A nanobody against a Bdellovibrio Rrf2 family regulator

How does a binder hold on to a surface that mixes acids, lysines and small nonpolar residues with exposed backbone? Every polar group it covers gives up water and needs a new partner. That is the problem posed by our site, which spans helix, loop and strand on an Rrf2 family transcriptional regulator from Bdellovibrio.

Here is the target: MLDQRFAASVHIMTLLAYHAGELMTSEKLAESIRTNPTVVRRLLAKLVDAGLVESFKGKAGGVRIAKTAKEVSLKDIYKAVSDKALVNCRESEPQKLCKVSCSISKLFSEVADGMEASSMSYLSKVKLSDITSKV

And here is the starting nanobody: ELQLVESGGGLVQAGGSLTVSCAASGRRIDRINIGWSRQAPGKERELVAGIFGYGSTRYADTVKGRFTISRDNAKNTLYLQMNSLKPEDTAMYYCAAFRMVDGRPELIYWGQGTQVTVSG

The predicted pose of the binder on its target:
Amino acid sequence: MLDQRFAASVHIMTLLAYHAGELMTSEKLAESIRTNPTVVRRLLAKLVDAGLVESFKGKAGGVRIAKTAKEVSLKDIYKAVSDKALVNCRESEPQKLCKVSCSISKLFSEVADGMEASSMSYLSKVKLSDITSKV
Amino acid sequence: ELQLVESGGGLVQAGGSLTVSCAASGRRIDRINIGWSRQAPGKERELVAGIFGYGSTRYADTVKGRFTISRDNAKNTLYLQMNSLKPEDTAMYYCAAFRMVDGRPELIYWGQGTQVTVSG
């Protein structure tokens, strides 16, 4: 739930949306966010891979937002940079499980799926423009 | 690591239709830009259809209105429906991950391809 990568990515996207049309480097973004440029480059790669950011090669290169802030949801950002669900479930090998352990793992998986769906529904309703308008 | 396996190519008559598919593993296709690139003999590769991680689609002018890209996120599978096929659509079709660089799609990874041959 408290995903540092998600929070940093929202911050990156907010800066890029605020400076739409400008090319920003990972160093300049890291300075503004006060975090390691290597972390910023890793997150930018994921945002580029998802189409939220476009990159420009060369010494004068950098990145910029690929869509307007009104068209980007927090769900879009979360899915781009998160490798796993908000709630994780464990899985056990069945031949050694008691009946109760198998039942609990499945029930918790269903709960986790429900929580994930609710969180994604909420994040899809929050647009990046909702954030940029308040800074 | 992303792996992409294309299938569904074949021989089809001009004016006909064909669907090609791409089974993906290693990454979720709804979290990356993925699409279809084609290469005919003696021609450069061309991204003919793409779907961005966030869901919007992009088509080359040469196929706009005839081709439809879609994905099934539950099956982690990408599709290309090709209608009103022309002989000039004859090519090897690759499922490919891409990114936008300098305003243009740049392929990062692609599968083995599936051959589509349009006769007539």
């Amino acid at each position: 739930m408290l995903d540092q990568r998600f929070a940093a990515s929202v911050h990156i996207m907010t800066l890029l949306a605020y400076h739409a049309g400008e090319l920003m480097t990972s160093e300049k973004l890291a300075e503004s966010i006060r975090t390691n440029p290597t972390v910023v480059r890793r997150l930018l790669a994921k945002l580029v891979d998802a189409g939220l950011v476009e990159s420009f090669k060369g010494k004068a290169g950098g990145v910029r937002i690929a869509k307007t802030a009104k068209e980007v949801s927090l769900k879009d950002i979360y899915k781009a940079v998160s490798d796993k669900a908000l709630v994780n479930c464990r899985e056990s090998e069945p031949q050694k499980l008691c009946k109760v352990s198998c039942s609990i793992s499945k029930l918790f998986s269903e709960v986790a799926d429900g929580m994930e769906a609710s969180s994604m529904s909420y994040l899809s309703k929050v647009k990046l423009s909702d954030i940029t308008s308040k800074v | 690591e992303l792996q992409l396996v294309e299938s569904g190519g074949g021989l089809v008559q001009a004016g006909g239709s064909l669907t090609v598919s791409c089974a993906a593993s290693g990454r979720r296709i709804d979290r990356i830009n993925i699409g279809w690139s084609r290469q005919a003999p003696g021609k450069e590769r061309e991204l003919v259809a793409g779907i961005f991680g966030y869901g919007s689609t992009r088509y080359a002018d040469t196929v706009k209105g005839r081709f439809t890209i879609s994905r099934d996120n539950a099956k982690n599978t990408l599709y290309l429906q090709m209608n009103s096929l022309k002989p000039e659509d004859t090519a090897m079709y690759y499922c490919a991950a891409f990114r936008m660089v300098d305003g243009r799609p740049e392929l990062i990874y692609w599968g083995q391809g599936t051959q589509v041959t349009v006769s007539g």

Every structure here is a prediction, and every verdict on binding is computed from those structures, not measured. Residues are numbered sequentially along each chain, without an antibody scheme. Each step makes one or more swaps in the best nanobody so far, which we call the incumbent.

Step 1. We begin with R31Y, Y54G and V101M, one swap in each binding loop. R31 lies against target K79 and hydrogen-bonds to the S82 backbone, Y54 covers target G51, L52 and K67, and V101 meets target K57. Together they are predicted to destabilize the complex severely. The variant has no reliable placement, but losing the broad tyrosine ring is one plausible cause.

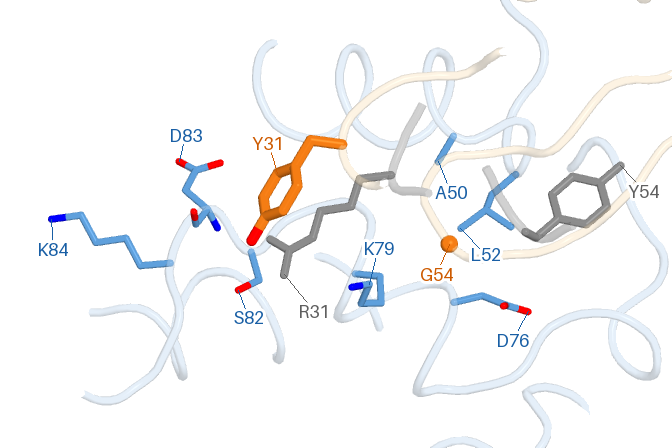
R31Y and Y54G, with old side chains in gray, new ones in orange, and target residues including L52, K79 and S82 in blue. The close-ups each come from a single predicted structure, whose polar contacts are dashed; only those that persist from model to model count as bonds in the text.

Step 2. Back on the starting design, we try R31H, N33A and D102G. R31 reaches target K79 and S82. N33, in CDR1, hydrogen-bonds to the target backbone at V48, D49 and G51, as D102, in CDR3, does at S55 and K57. Expected affinity falls sharply. No dependable pose emerges, perhaps because several polar contacts are disturbed at once.

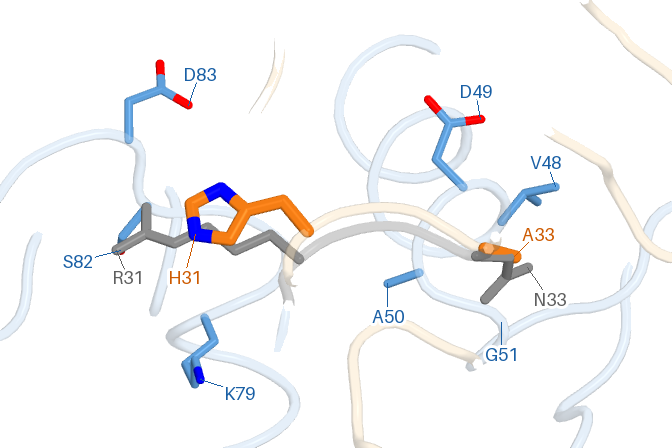
R31H and N33A beside target V48, D49, G51, K79 and S82.

Step 3. G53A adds one methyl group in CDR2, where the glycine shares a backbone hydrogen bond with target A50. The prediction is a much less stable complex, with no clear binding position. This version of the interface may lack room for a side chain here.

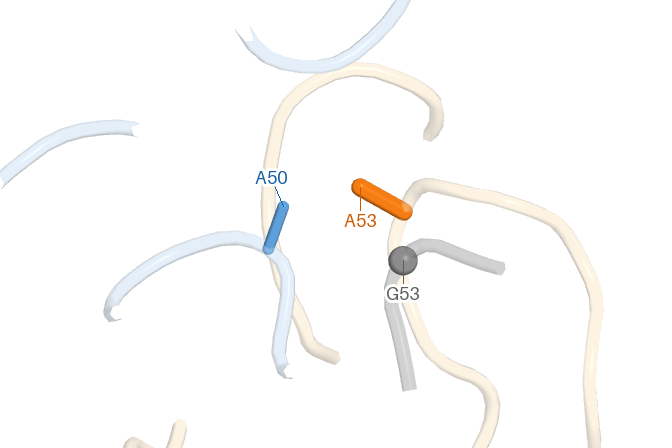
G53A next to target A50.

Step 4. R28P replaces a CDR1 arginine that has no lasting contact with the target. Predicted affinity is essentially unchanged, and the incumbent stays. Proline finds no partner either, which suggests that this position lies outside the interface.

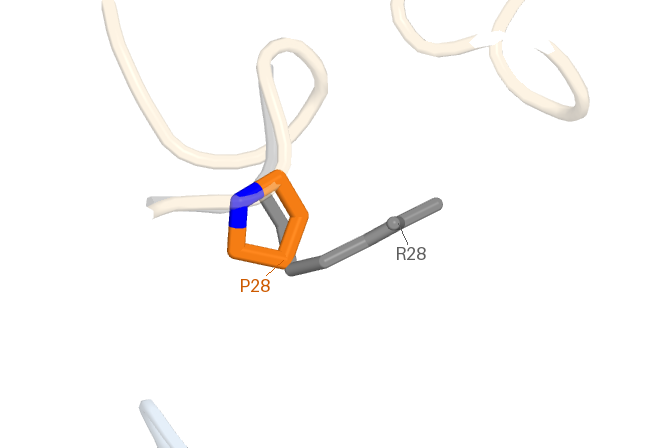
R28P, with no target residue near enough to draw.

Step 5. Next come N33R, V101L and D102M. N33 bonds to the target backbone around D49, while V101 and D102 both engage target K57. This set is expected to reduce affinity greatly, and its pose is uncertain. All three side chains grow, so crowding is a reasonable guess.

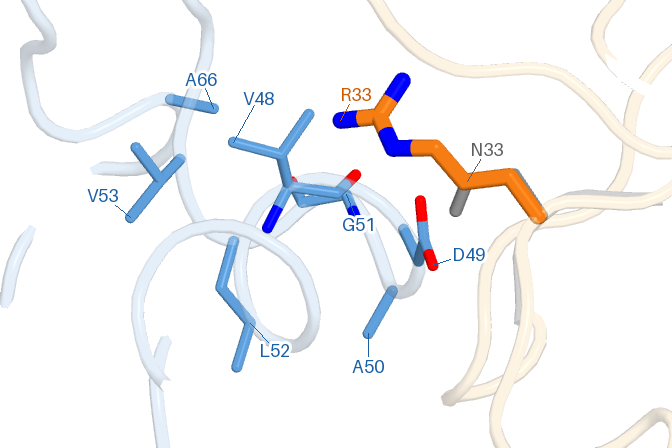
N33R laid onto the incumbent's pose, near target V48, D49, A50 and G51.

Step 6. Now consider I32N, Y54R and R99I. I32 grazes target D49 and A50, Y54 rests on target G51, L52 and K67, and R99, in CDR3, forms a salt bridge with target D49. Strong destabilization is predicted, leaving no trustworthy contacts to inspect. Isoleucine cannot keep that bridge, and target K67 might repel the new arginine.

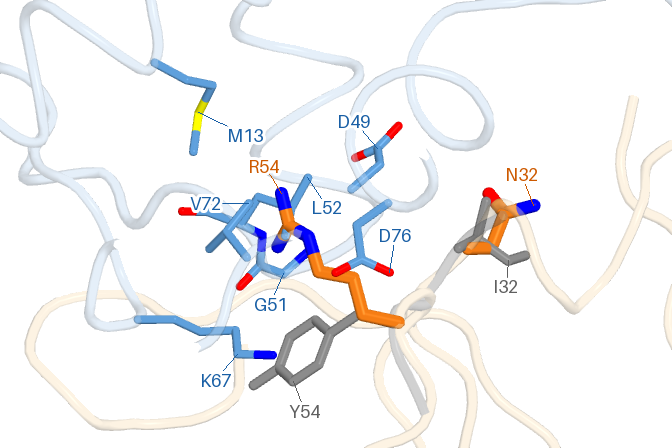
Y54R and I32N overlaid on the incumbent's pose, with target D49, L52, K67 and D76.

Step 7. G53S puts a small polar side chain on the residue bonded to the target's A50 backbone. The swap is expected to reduce affinity steeply, and the nanobody finds no settled position. As with alanine, space may be short in this setting.

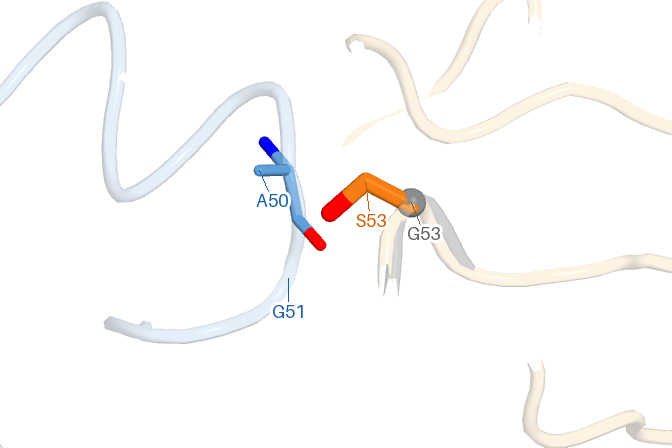
G53S placed on the incumbent's pose, beside target A50 and G51.

Step 8. N33A, F52Y and G53A all face one patch: N33 and G53 bond to the target backbone between V48 and G51, and F52 brushes target A50 and G51. The combination is predicted to destabilize the complex, though less drastically than G53A alone. Without a credible pose, contacts cannot explain the difference.

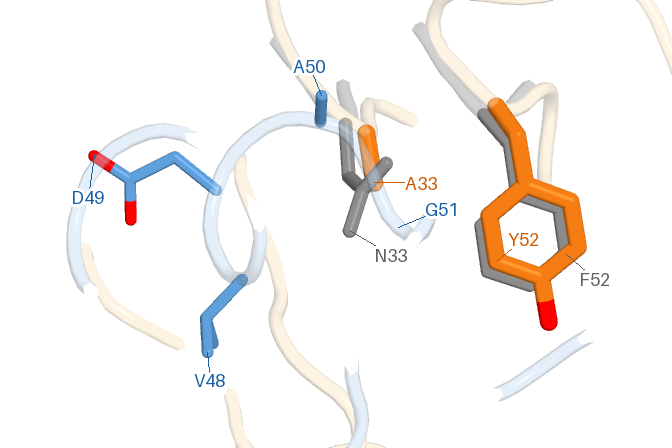
N33A and F52Y facing target V48, D49, A50 and G51.

Step 9. What about N33A and F52Y with R28P? The first two sit at that same patch, while R28 has no regular partner. Here we get a large predicted loss of affinity and no well-defined pose. Since R28P alone is neutral, suspicion falls on the other two.

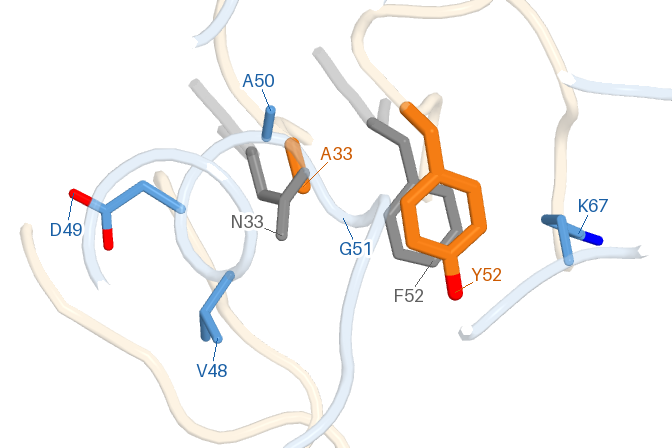
N33A and F52Y, with target V48 through G51 and K67.

Step 10. N33P changes only the asparagine, whose own backbone pairs with that of target D49. The modelled complex is heavily destabilized, and its arrangement is unclear. Proline has no amide hydrogen to donate and restricts the chain, either of which could spoil that pairing.

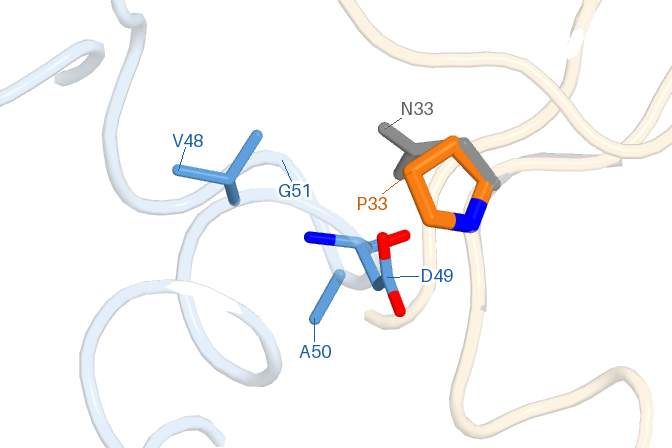
N33P superimposed on the incumbent's pose, against target V48 through G51.

Step 11. D102G removes the side chain from a residue bonded to the target backbone at S55 and K57. Affinity is expected to drop a long way. We have no reliable pose, but the aspartate may both supply a hydrogen bond and hold CDR3 in shape.

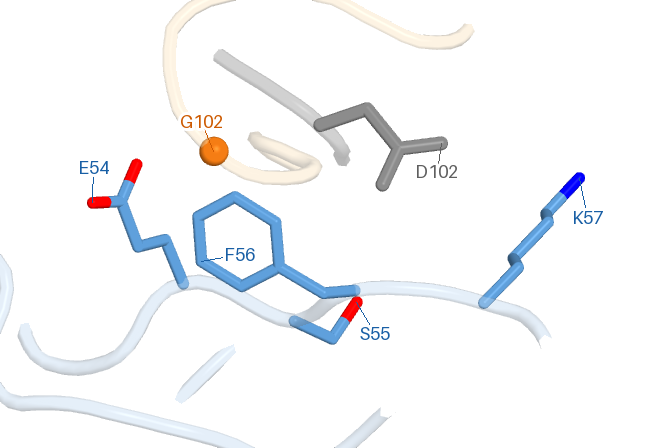
D102G set onto the incumbent's pose, along target E54, S55, F56 and K57.

Step 12. N33S shortens the residue that touches target A50 and bonds to the backbone of V48, D49 and G51. This swap is predicted to stabilize the complex greatly, and the variant becomes the incumbent. S33 keeps just the hydrogen bonds to the target's D49 backbone. Shedding contacts does not explain a gain; possibly a smaller polar residue lets the surfaces fit with less strain.

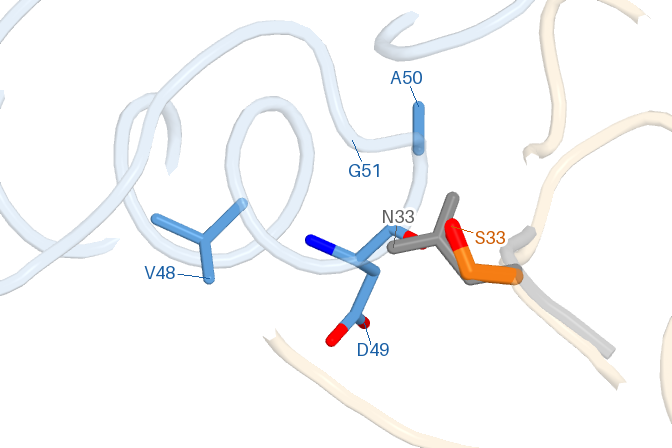
N33S alongside target V48, D49, A50 and G51.

Step 13. With S33 in place, Y54S removes the ring lying across target G51, L52 and K67. The expected result is greatly reduced affinity, with no convincing pose. Serine retains a hydroxyl, so tyrosine's reach and packing surface are probably what matter.

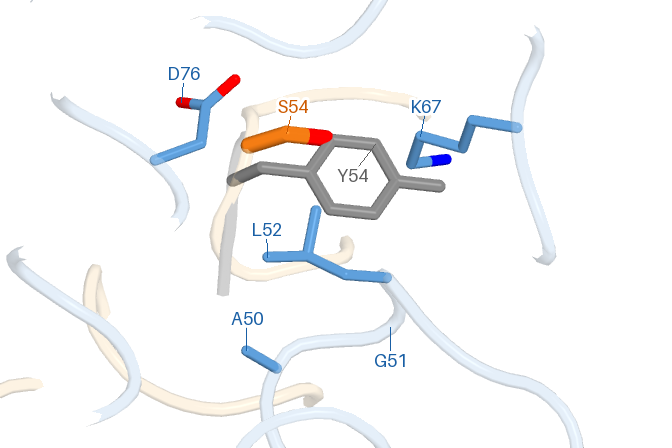
Y54S near target G51, L52, K67 and D76.

Step 14. We turn to R27H, R31A and G53L. R27 forms a salt bridge with target D49, R31 bonds to target S82 while sitting near the like charge of K79, and G53 pairs with target A50. These swaps are predicted to destabilize the complex badly. The pose is unresolved, and either the lost arginines or leucine's bulk could be responsible.

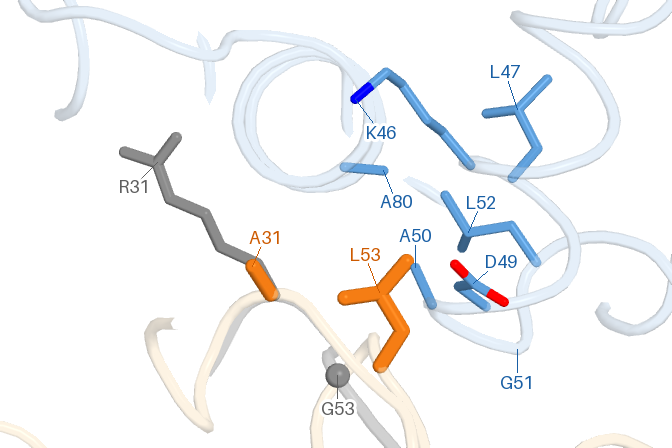
R31A and G53L mapped onto the incumbent's pose, with target D49, A50, G51 and A80.

Step 15. Take R28P, G53A and I108T together. R28 has no steady partner, G53 bonds to target A50, and I108, in CDR3, skims target D49. The trio is expected to enhance affinity, and all three are carried forward. A53 keeps the backbone bond and now nestles against target A50, whose backbone also gains a hydrogen bond from binder S33. P28 and T108 make no persistent contacts. Perhaps S33 leaves room for a methyl that N33 did not, though no single swap can claim the gain.

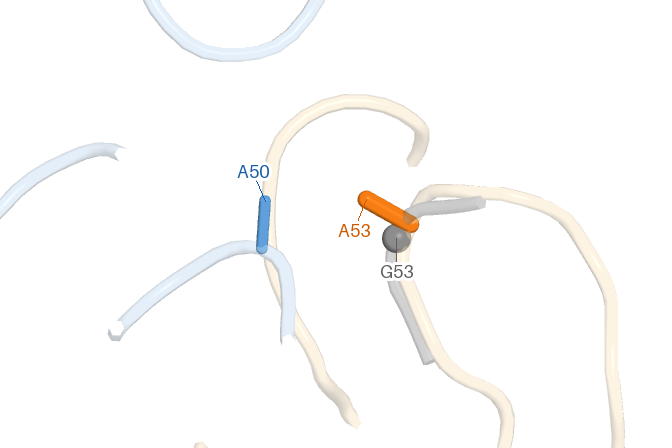
G53A shown with target A50.

Step 16. On that incumbent we try R31S, I32R and P105V. R31 contacts target K79 and S82, I32 lightly meets target D49 and A50, and P105 has no stable contact. A major reduction in affinity is predicted, so the incumbent stands. R32 gains a salt bridge to target D49, but S31 only grazes the surface and V105 stays unengaged. Meanwhile binder R27 loses its bridge to D49, R99 its packing there, and M100 its backbone bond to target S55. The new arginine may simply displace established partners.

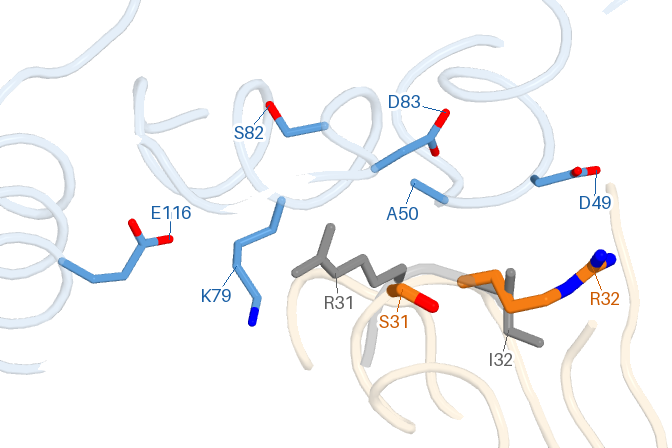
R31S and I32R among target D49, A50, K79 and S82.

The best design overall comes from step 15 and carries R28P, N33S, G53A and I108T. It is predicted to form a far more stable complex than the starting nanobody, with moderate confidence in the modelled interface.

Its sequence is: ELQLVESGGGLVQAGGSLTVSCAASGRPIDRISIGWSRQAPGKERELVAGIFAYGSTRYADTVKGRFTISRDNAKNTLYLQMNSLKPEDTAMYYCAAFRMVDGRPELTYWGQGTQVTVSG

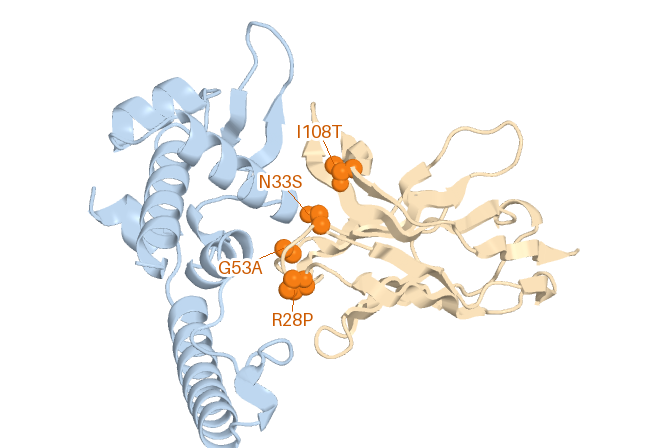
The whole final complex, with the target in pale blue, the binder in pale orange, and side chains that differ from the start as orange spheres.

So what does this target want? At the center, the predictions favor small residues that hydrogen-bond to its backbone from D49 to G51: serine at binder position 33 and, in its company, alanine at 53. Beside them they favor tyrosine at 54, spread over target G51, L52 and K67. In CDR3, M100 and D102 pair with the target strand at S55, and aspartate is preferred to glycine at 102.

Around that center, the modelled charges are largely matched: binder R27 and R99 with target D49, binder D30 with target K79, and binder E106 with target K57, although no step tests these bridges singly. The predictions argue against proline at 33, a small residue at 54, and a side chain at 53 while N33 remains. More tentatively, they discourage bulk at 33 or 53, and crowding another arginine onto target D49.